The target is holo-[acyl-carrier-protein] synthase from a Marinimicrobia bacterium.

Target sequence: MISVGTDIVKVSRIKKLLNNERFIHRVYSKKEIDYCLSRPYPELSFSGKFAGKEAVKKALYSSGRIKYIPTFKSIQILNKKDFSPFVEIDITGFYQNIVFYISVSHEKNYAIAFVHADIN

Starting nanobody, numbered sequentially along the chain: QVQLQESGGGLVQAGGSLRLSCAASGYSLRFYTVGWYRQAPGKEREFVAAIRYRGITYYADSVKGRFTISRDNAKNTVYLQMNSLKPEDTAVYYCAARRFSGPDRLYWGQGTQVTVSS

Co-folded model of the target and the binder:
Amino acid sequence: MISVGTDIVKVSRIKKLLNNERFIHRVYSKKEIDYCLSRPYPELSFSGKFAGKEAVKKALYSSGRIKYIPTFKSIQILNKKDFSPFVEIDITGFYQNIVFYISVSHEKNYAIAFVHADIN
Amino acid sequence: QVQLQESGGGLVQAGGSLRLSCAASGYSLRFYTVGWYRQAPGKEREFVAAIRYRGITYYADSVKGRFTISRDNAKNTVYLQMNSLKPEDTAVYYCAARRFSGPDRLYWGQGTQVTVSS
């Protein structure tokens, strides 16, 4: 079974939310924060990961297989050495049979994510 | 708003060393670019060193190889290790911070005096 999700966000909206440290720690894992702060334009990286998390939620919701809505922080959008994104859900057992594929793109004003969930 | 407090200034002989500290309260410096600036009497405030939130450091030519900027996120503190001090390093040293996101504003500490005697 294949499910998809997409999300687009205004970078300006995310920038405003990033002024609040409590928001940052509620939405992003330590690994995600460290990665974003390592990038030339941290706001774009934060926005891309936010869009990625939303796209994962949408793919799970569309699948009809969701047992509960995972938190933003539990859906990690991590990066390989070549900076390409991948999804890691840090929730016990519920999503073990799902493989996520993700692409993230950002422009000056917008970030977009597309998620393909392969559900067995 | 982030509040910065410098410490570690004082009187030192030429060739000596000092370590300045810039401690923050209320907000985590890991989200800030933090810099040191200095101002001698009758002169304009000048850039000394900075450390970005990703750990990249920048130095004025006049201090390269003598000064080292560093950050301890656990202590919420940025340090300026000043070695091989010269009389021309005599100034009030100010810590300044700029957040990676939010208003484009530089937040200043009160300053700490460094005096290097011959």

All structures and outcomes here are computed, and none comes from a binding measurement.

Round 1 makes F100G and G102I in the nanobody's CDR3, and the variant ranks far lower than the start. F100 lies against the target's L18, I24, L37, P42 and F46, while the backbone of G102 hydrogen-bonds to the target's N19. The variant has no reliable pose. Taking the ring off that hydrophobic patch is a likely cause, though isoleucine may also strain the loop.

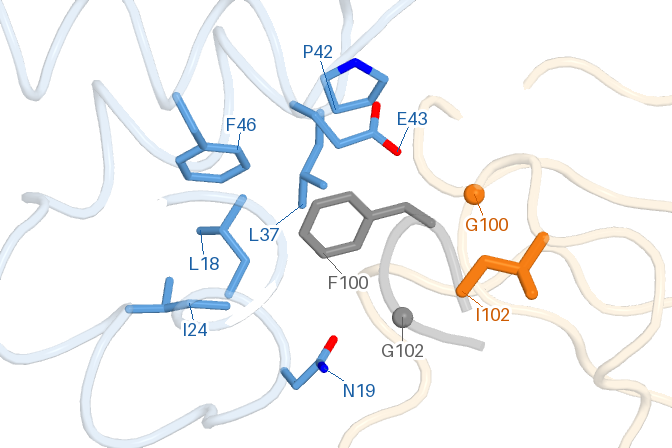
F100G and G102I laid onto the earlier pose near target L18, N19, I24, L37, P42 and F46, with old side chains gray, new ones orange and target residues blue. Throughout, dashed lines are the polar contacts of just the one model drawn; some don't hold up in repeat predictions, and the text doesn't count them.

Round 2 pairs R30Y in CDR1 with G102D, and computed binding goes up. The arginine's salt bridge to target D34 becomes a tyrosine hydrogen bond, and the ring adds packing on target L37. D102 only grazes target N19, giving up the glycine's backbone bond. Elsewhere, binder R54 gains target L37 and binder S101 gains target L18, while binder S28 keeps only its backbone bond to target E21. The added packing may outweigh the polar losses. Both mutations are carried forward.

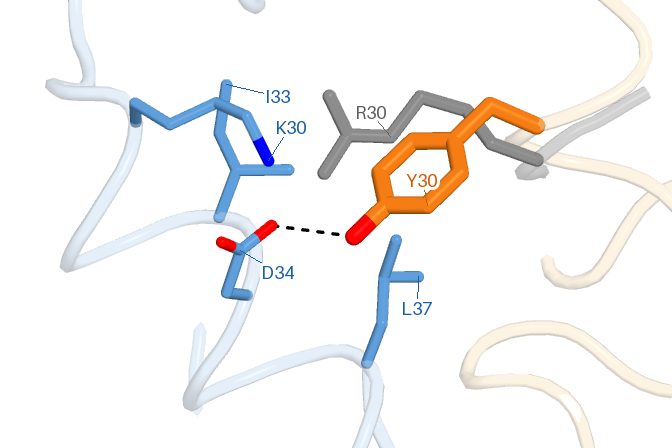
R30Y beside target K30, I33, D34 and L37.

Round 3 tries F31M in CDR1 and R99L in CDR3, which are strongly disfavored by the calculation. F31 covers target E21, I24, I33 and L37, and R99 rests on target N19 while hydrogen-bonding to the backbone of target L18. The variant cannot be placed with confidence. Methionine lacks the flat ring and leucine has no side-chain donor, so either could be responsible.

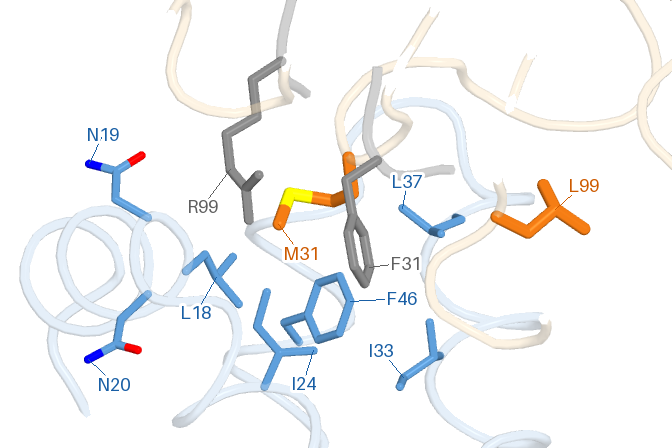
F31M and R99L with target L18, N19, I24, I33 and L37.

Round 4 reverses a CDR3 charge with R98E, and the design comes out behind in the prediction. Neither residue makes lasting contact with the target, and neighboring binder R99 even gains a salt bridge to target E21. The contacts do not explain the drop, which might reflect loop shape or overall charge.

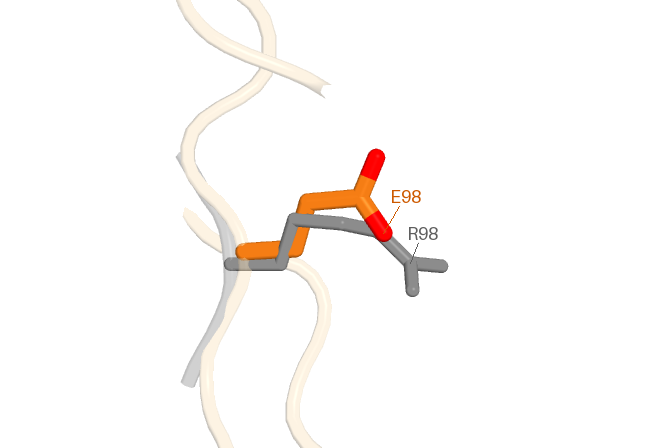
R98E, with no target residue close enough to be drawn.

In round 5, S101D and P103W in CDR3 are predicted to diminish binding sharply. S101 sits against target L18 and hydrogen-bonds to target N19, while P103 just brushes target K15. No dependable pose emerges. A carboxylate may be poorly suited beside the leucine, and trading proline for a bulky tryptophan could reshape the loop.

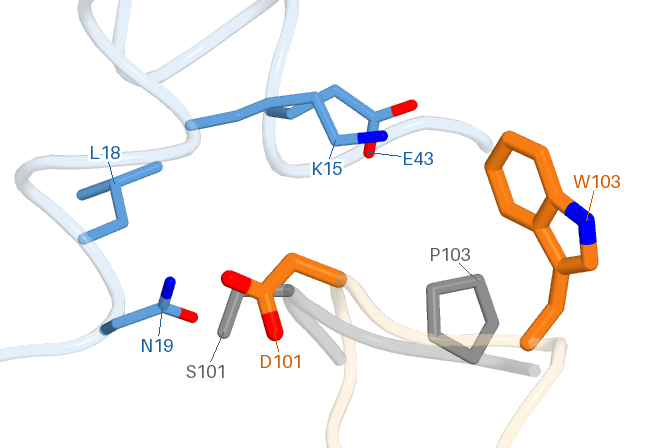
S101D and P103W near target K15, L18, N19 and E43.

Round 6 changes CDR2 with R52L and Y53T, and ranks lower than the best design so far. R52 has marginal contact with target R39 and P40, which leucine does not hold. T53 replaces the tyrosine's packing on target L37 with a hydrogen bond to that residue's backbone. Binder R54 also loses target L37 and binder F100 loses target I24, although binder R99 gains the salt bridge to target E21. The polar gains apparently fail to repay the lost packing.

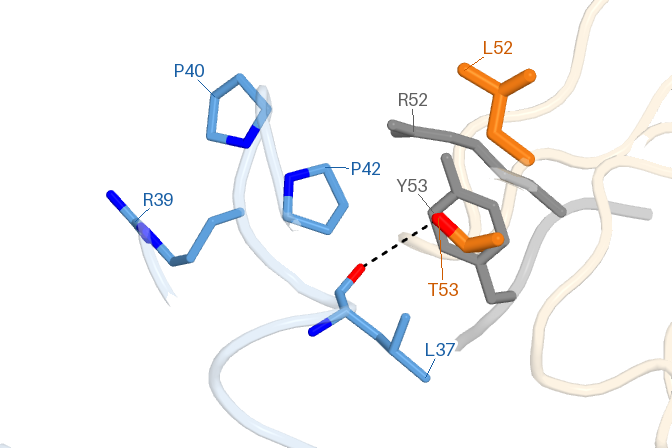
R52L and Y53T by target L37, R39, P40 and P42.

With S28R and F31R, both in CDR1, computed binding goes steeply down in round 7. S28 bonds to target E21 through its backbone, and F31 covers the largely nonpolar surface next to it. The variant's placement is uncertain. Although arginine could in principle pair with the glutamate, at binder position 31 it would bring a charge against target I24, I33 and L37.

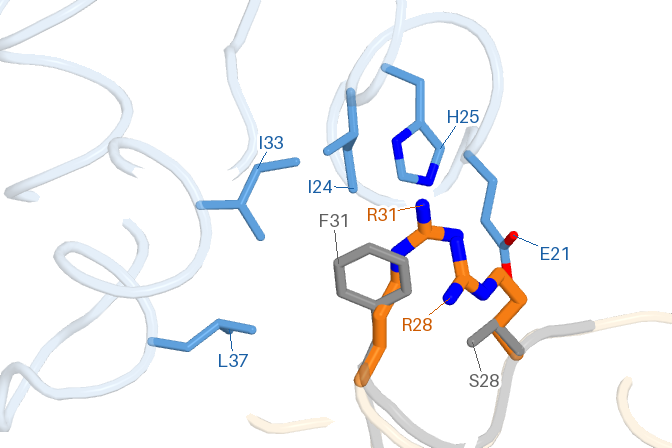
S28R and F31R laid onto the earlier pose, with target E21, I24, H25, I33 and L37.

Round 8 combines F31R with S101M and falls far behind in the prediction. Again the model settles on no trustworthy pose. The phenylalanine's packing is removed, and methionine has no hydroxyl to offer target N19. Two large drops sharing F31R cast suspicion on it, but neither isolates it.

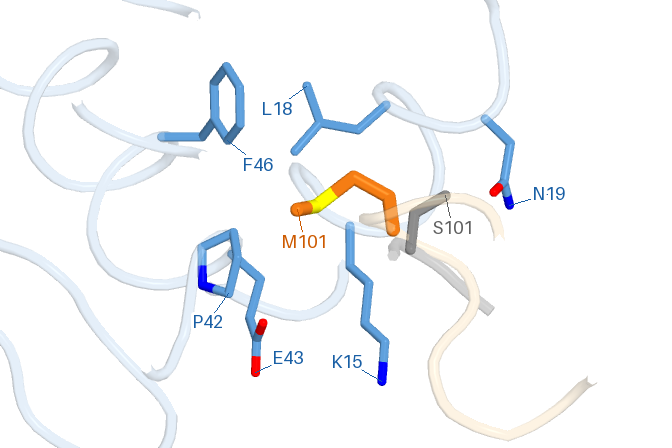
S101M near target K15, L18, N19 and E43.

Round 9 brings Y30W in CDR1 and R54L in CDR2, and the variant ranks much lower. W30 only skims target D34 and L37, where tyrosine supplies a hydrogen bond and packing. L54 keeps the arginine's contact with target S38 but not with L37. Both new side chains are hydrophobic, yet they engage L37 less, suggesting that shape matters as much as nonpolar area.

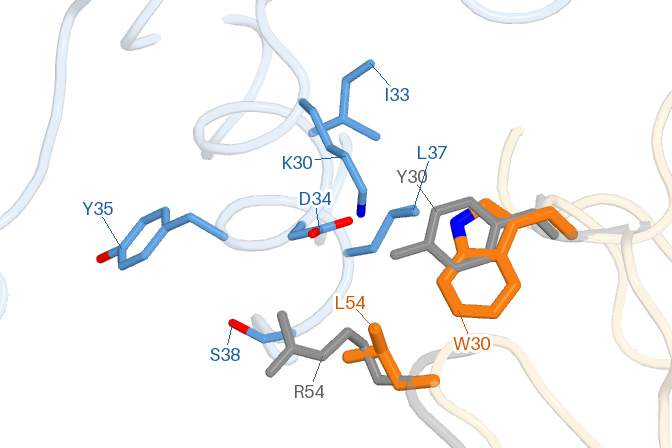
Y30W and R54L along target I33, D34, L37 and S38.

Round 10 makes Y27F in CDR1 and R52Y in CDR2, a pair the calculation heavily disfavors. Y27 lightly touches target E21, as R52 does target R39 and P40, and neither replacement keeps a steady contact. Such faint contacts hardly account for so large a drop; these residues may also help shape their loops.

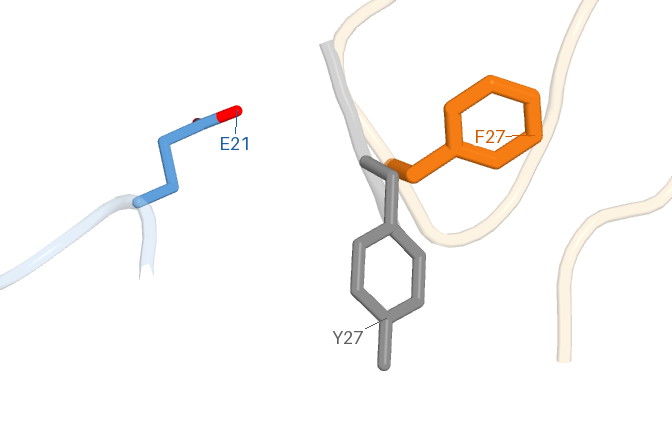
Y27F beside target E21.

Y30L and F100W, in round 11, are predicted to diminish binding greatly. Leucine cannot reproduce the tyrosine's hydrogen bond to target D34, and tryptophan enlarges the ring lying among target L18, I24, L37, P42 and F46. The patch may not accommodate an indole, but with two mutations and no credible pose, that remains a guess.

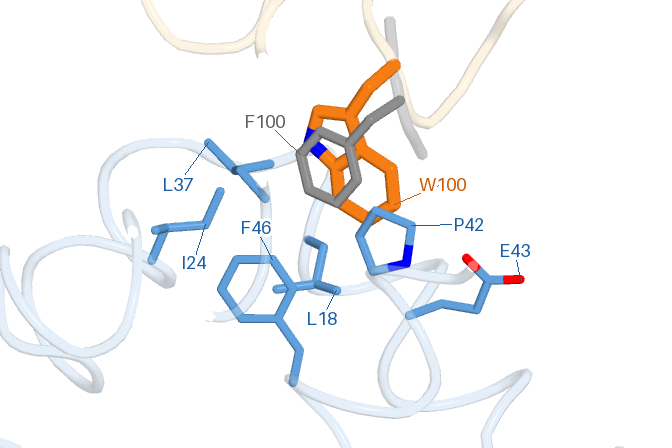
F100W among target L18, I24, L37, P42 and F46.

Round 12 introduces Y30I and S101T, and the design comes out ahead in the prediction. I30 gives up the bond to target D34 and only grazes target L37, so that bond appears dispensable. T101 retains the serine's contacts with target L18 and N19 and adds packing on target K15. Binder R99 gains a hydrogen bond to target N19, while binder F100 loses target I24. Threonine plausibly helps by adding a methyl while keeping the hydroxyl, though the credit cannot be divided. Both mutations are kept.

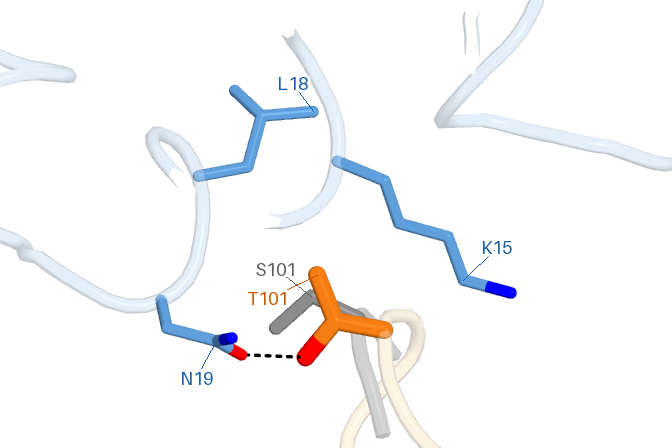
S101T next to target K15, L18 and N19.

Round 13 makes R54G alone, which is predicted to boost binding greatly. The arginine, by now lying on target D34 and S38, gives way to a glycine that scarcely meets target L37 and S38. Binder R52 gains a hydrogen bond to the backbone of target L37, although binder T101 loses target K15. Glycine's small size or backbone freedom probably lets CDR2 settle more favorably against the end of the target helix. This becomes the best design so far.

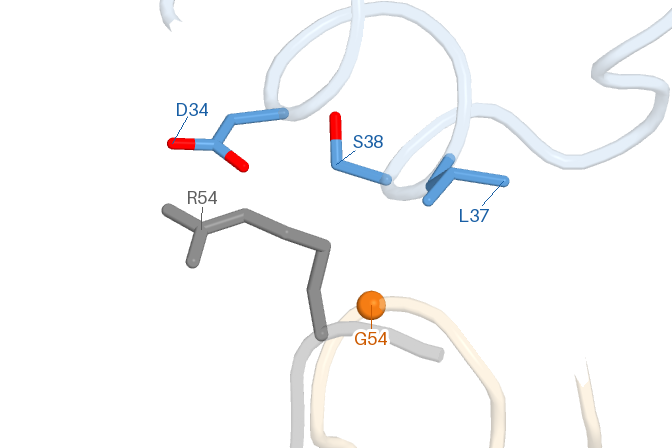
R54G near target D34, L37 and S38.

In round 14, S28G and G54S rank far lower. G28 preserves the backbone bond to target E21, and S54 touches target L37 and S38 as lightly as glycine does. The clearer change is nearby: binder R52 loses its hydrogen bonds to the backbone of target L37 and R39, even as binder I30 gains packing on L37. Even a small side chain at binder position 54 may disturb CDR2, though added flexibility from G28 could contribute.

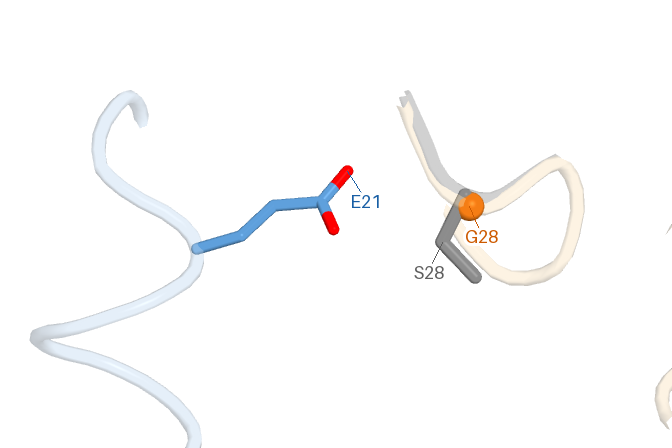
S28G beside target E21.

Round 15 tests T101L by itself, and computed binding goes down. Leucine still lies against target L18 and also reaches target E43, but the threonine's hydrogen bond to target N19 disappears, along with the one from binder R99. Extra nonpolar bulk seems a poor exchange for these bonds.

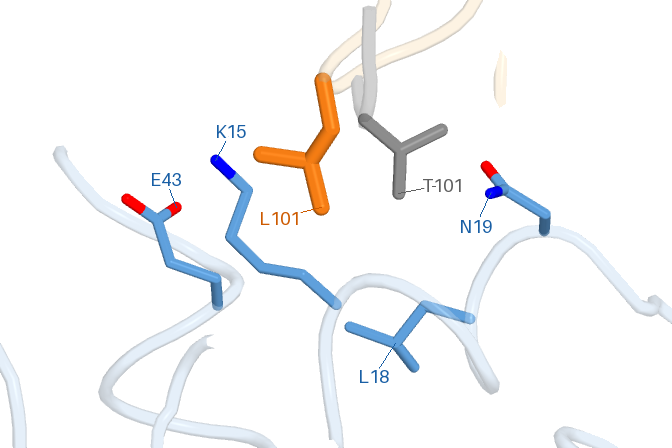
T101L with target K15, L18, N19 and E43.

Round 16 pairs Y27W with F100P and comes out far behind in the prediction. Y27 is only at the fringe of target E21, whereas F100 spans target L18, L37, P42 and F46. The binding pose is left unresolved. Proline cannot reach as far as a phenyl ring and constrains the backbone, making it the likelier cause, though not a proven one.

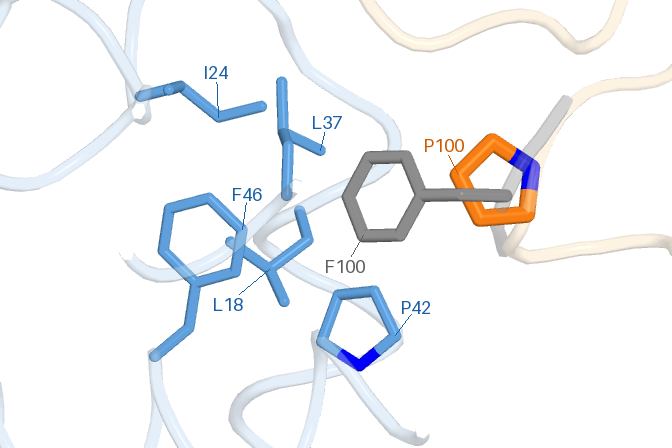
Y27W and F100P's variant laid onto the earlier pose, showing F100P near target L18, I24, L37, P42 and F46.

Round 17 makes Y53N and T101S, which are disfavored by the calculation. N53 hydrogen-bonds to the backbone of target L37 in place of the tyrosine's packing on L37 and P42. S101 keeps the threonine's contacts with target L18 and N19. Binder R99 trades its bond to target N19 for a salt bridge to E21, binder I30 gains target L37, and binder R52 bonds to the backbone of target P40. As in round 6, new polar contacts do not seem to replace the ring at binder position 53.

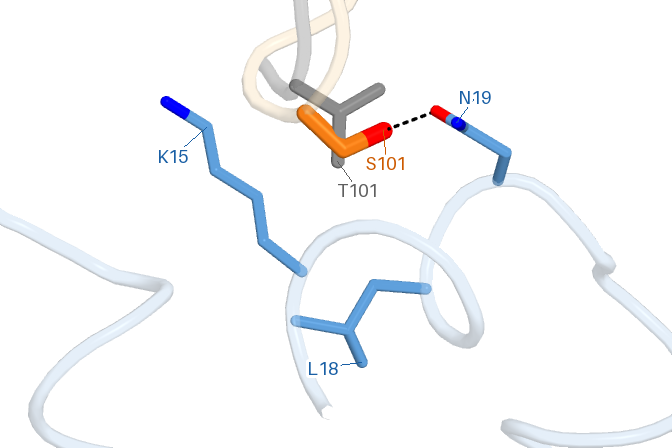
T101S near target K15, L18 and N19.

The best design overall is that of round 13. It carries R30I, R54G, S101T and G102D, ranks far higher than the start, and has a confidently predicted interface.

Final sequence: QVQLQESGGGLVQAGGSLRLSCAASGYSLIFYTVGWYRQAPGKEREFVAAIRYGGITYYADSVKGRFTISRDNAKNTVYLQMNSLKPEDTAVYYCAARRFTDPDRLYWGQGTQVTVSS

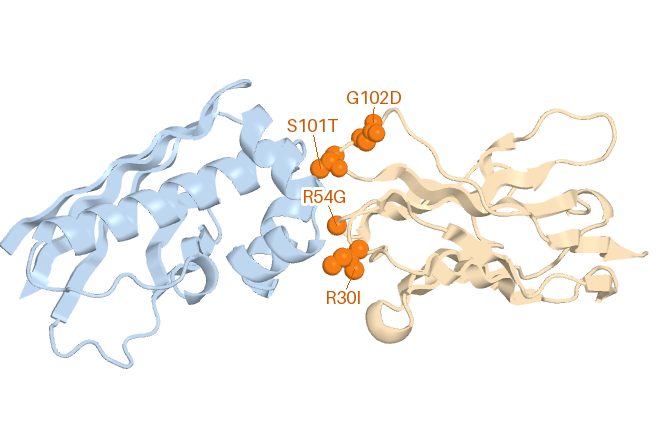
The final complex, with the target pale blue, the binder pale orange and the side chains that differ from the start as orange spheres.

The predictions favor a binder that covers the target's hydrophobic surface around L37 with aromatic rings. Binder F100 lies on target L18, L37, P42 and F46, binder F31 on target E21, I24 and L37, and binder Y53 on target L37 and P42. Every variant replacing one of these rings ranks lower, though each also carries a second mutation.

Around that core, the calculation favors hydrogen bonds from binder R99 to the target's L18 backbone and N19, from binder R52 to the target's L37 and R39 backbone, and between the binder's S28 backbone and target E21. Binder position 101 does best with a small hydroxyl-bearing residue, threonine, that serves both target L18 and N19. Glycine at binder position 54 gives the one predicted gain traceable to a single mutation. Binder position 30 accepts isoleucine and needs no bond to target D34.

The predictions argue against a side chain at binder position 54, bulky or acidic residues at 101, and swapping ring packing for a polar contact. They also favor leaving binder Y27 and R98 alone, despite their having little or no target contact. A salt bridge from binder R99 to target E21 is no sign of progress by itself, since each round that gains it ranks lower.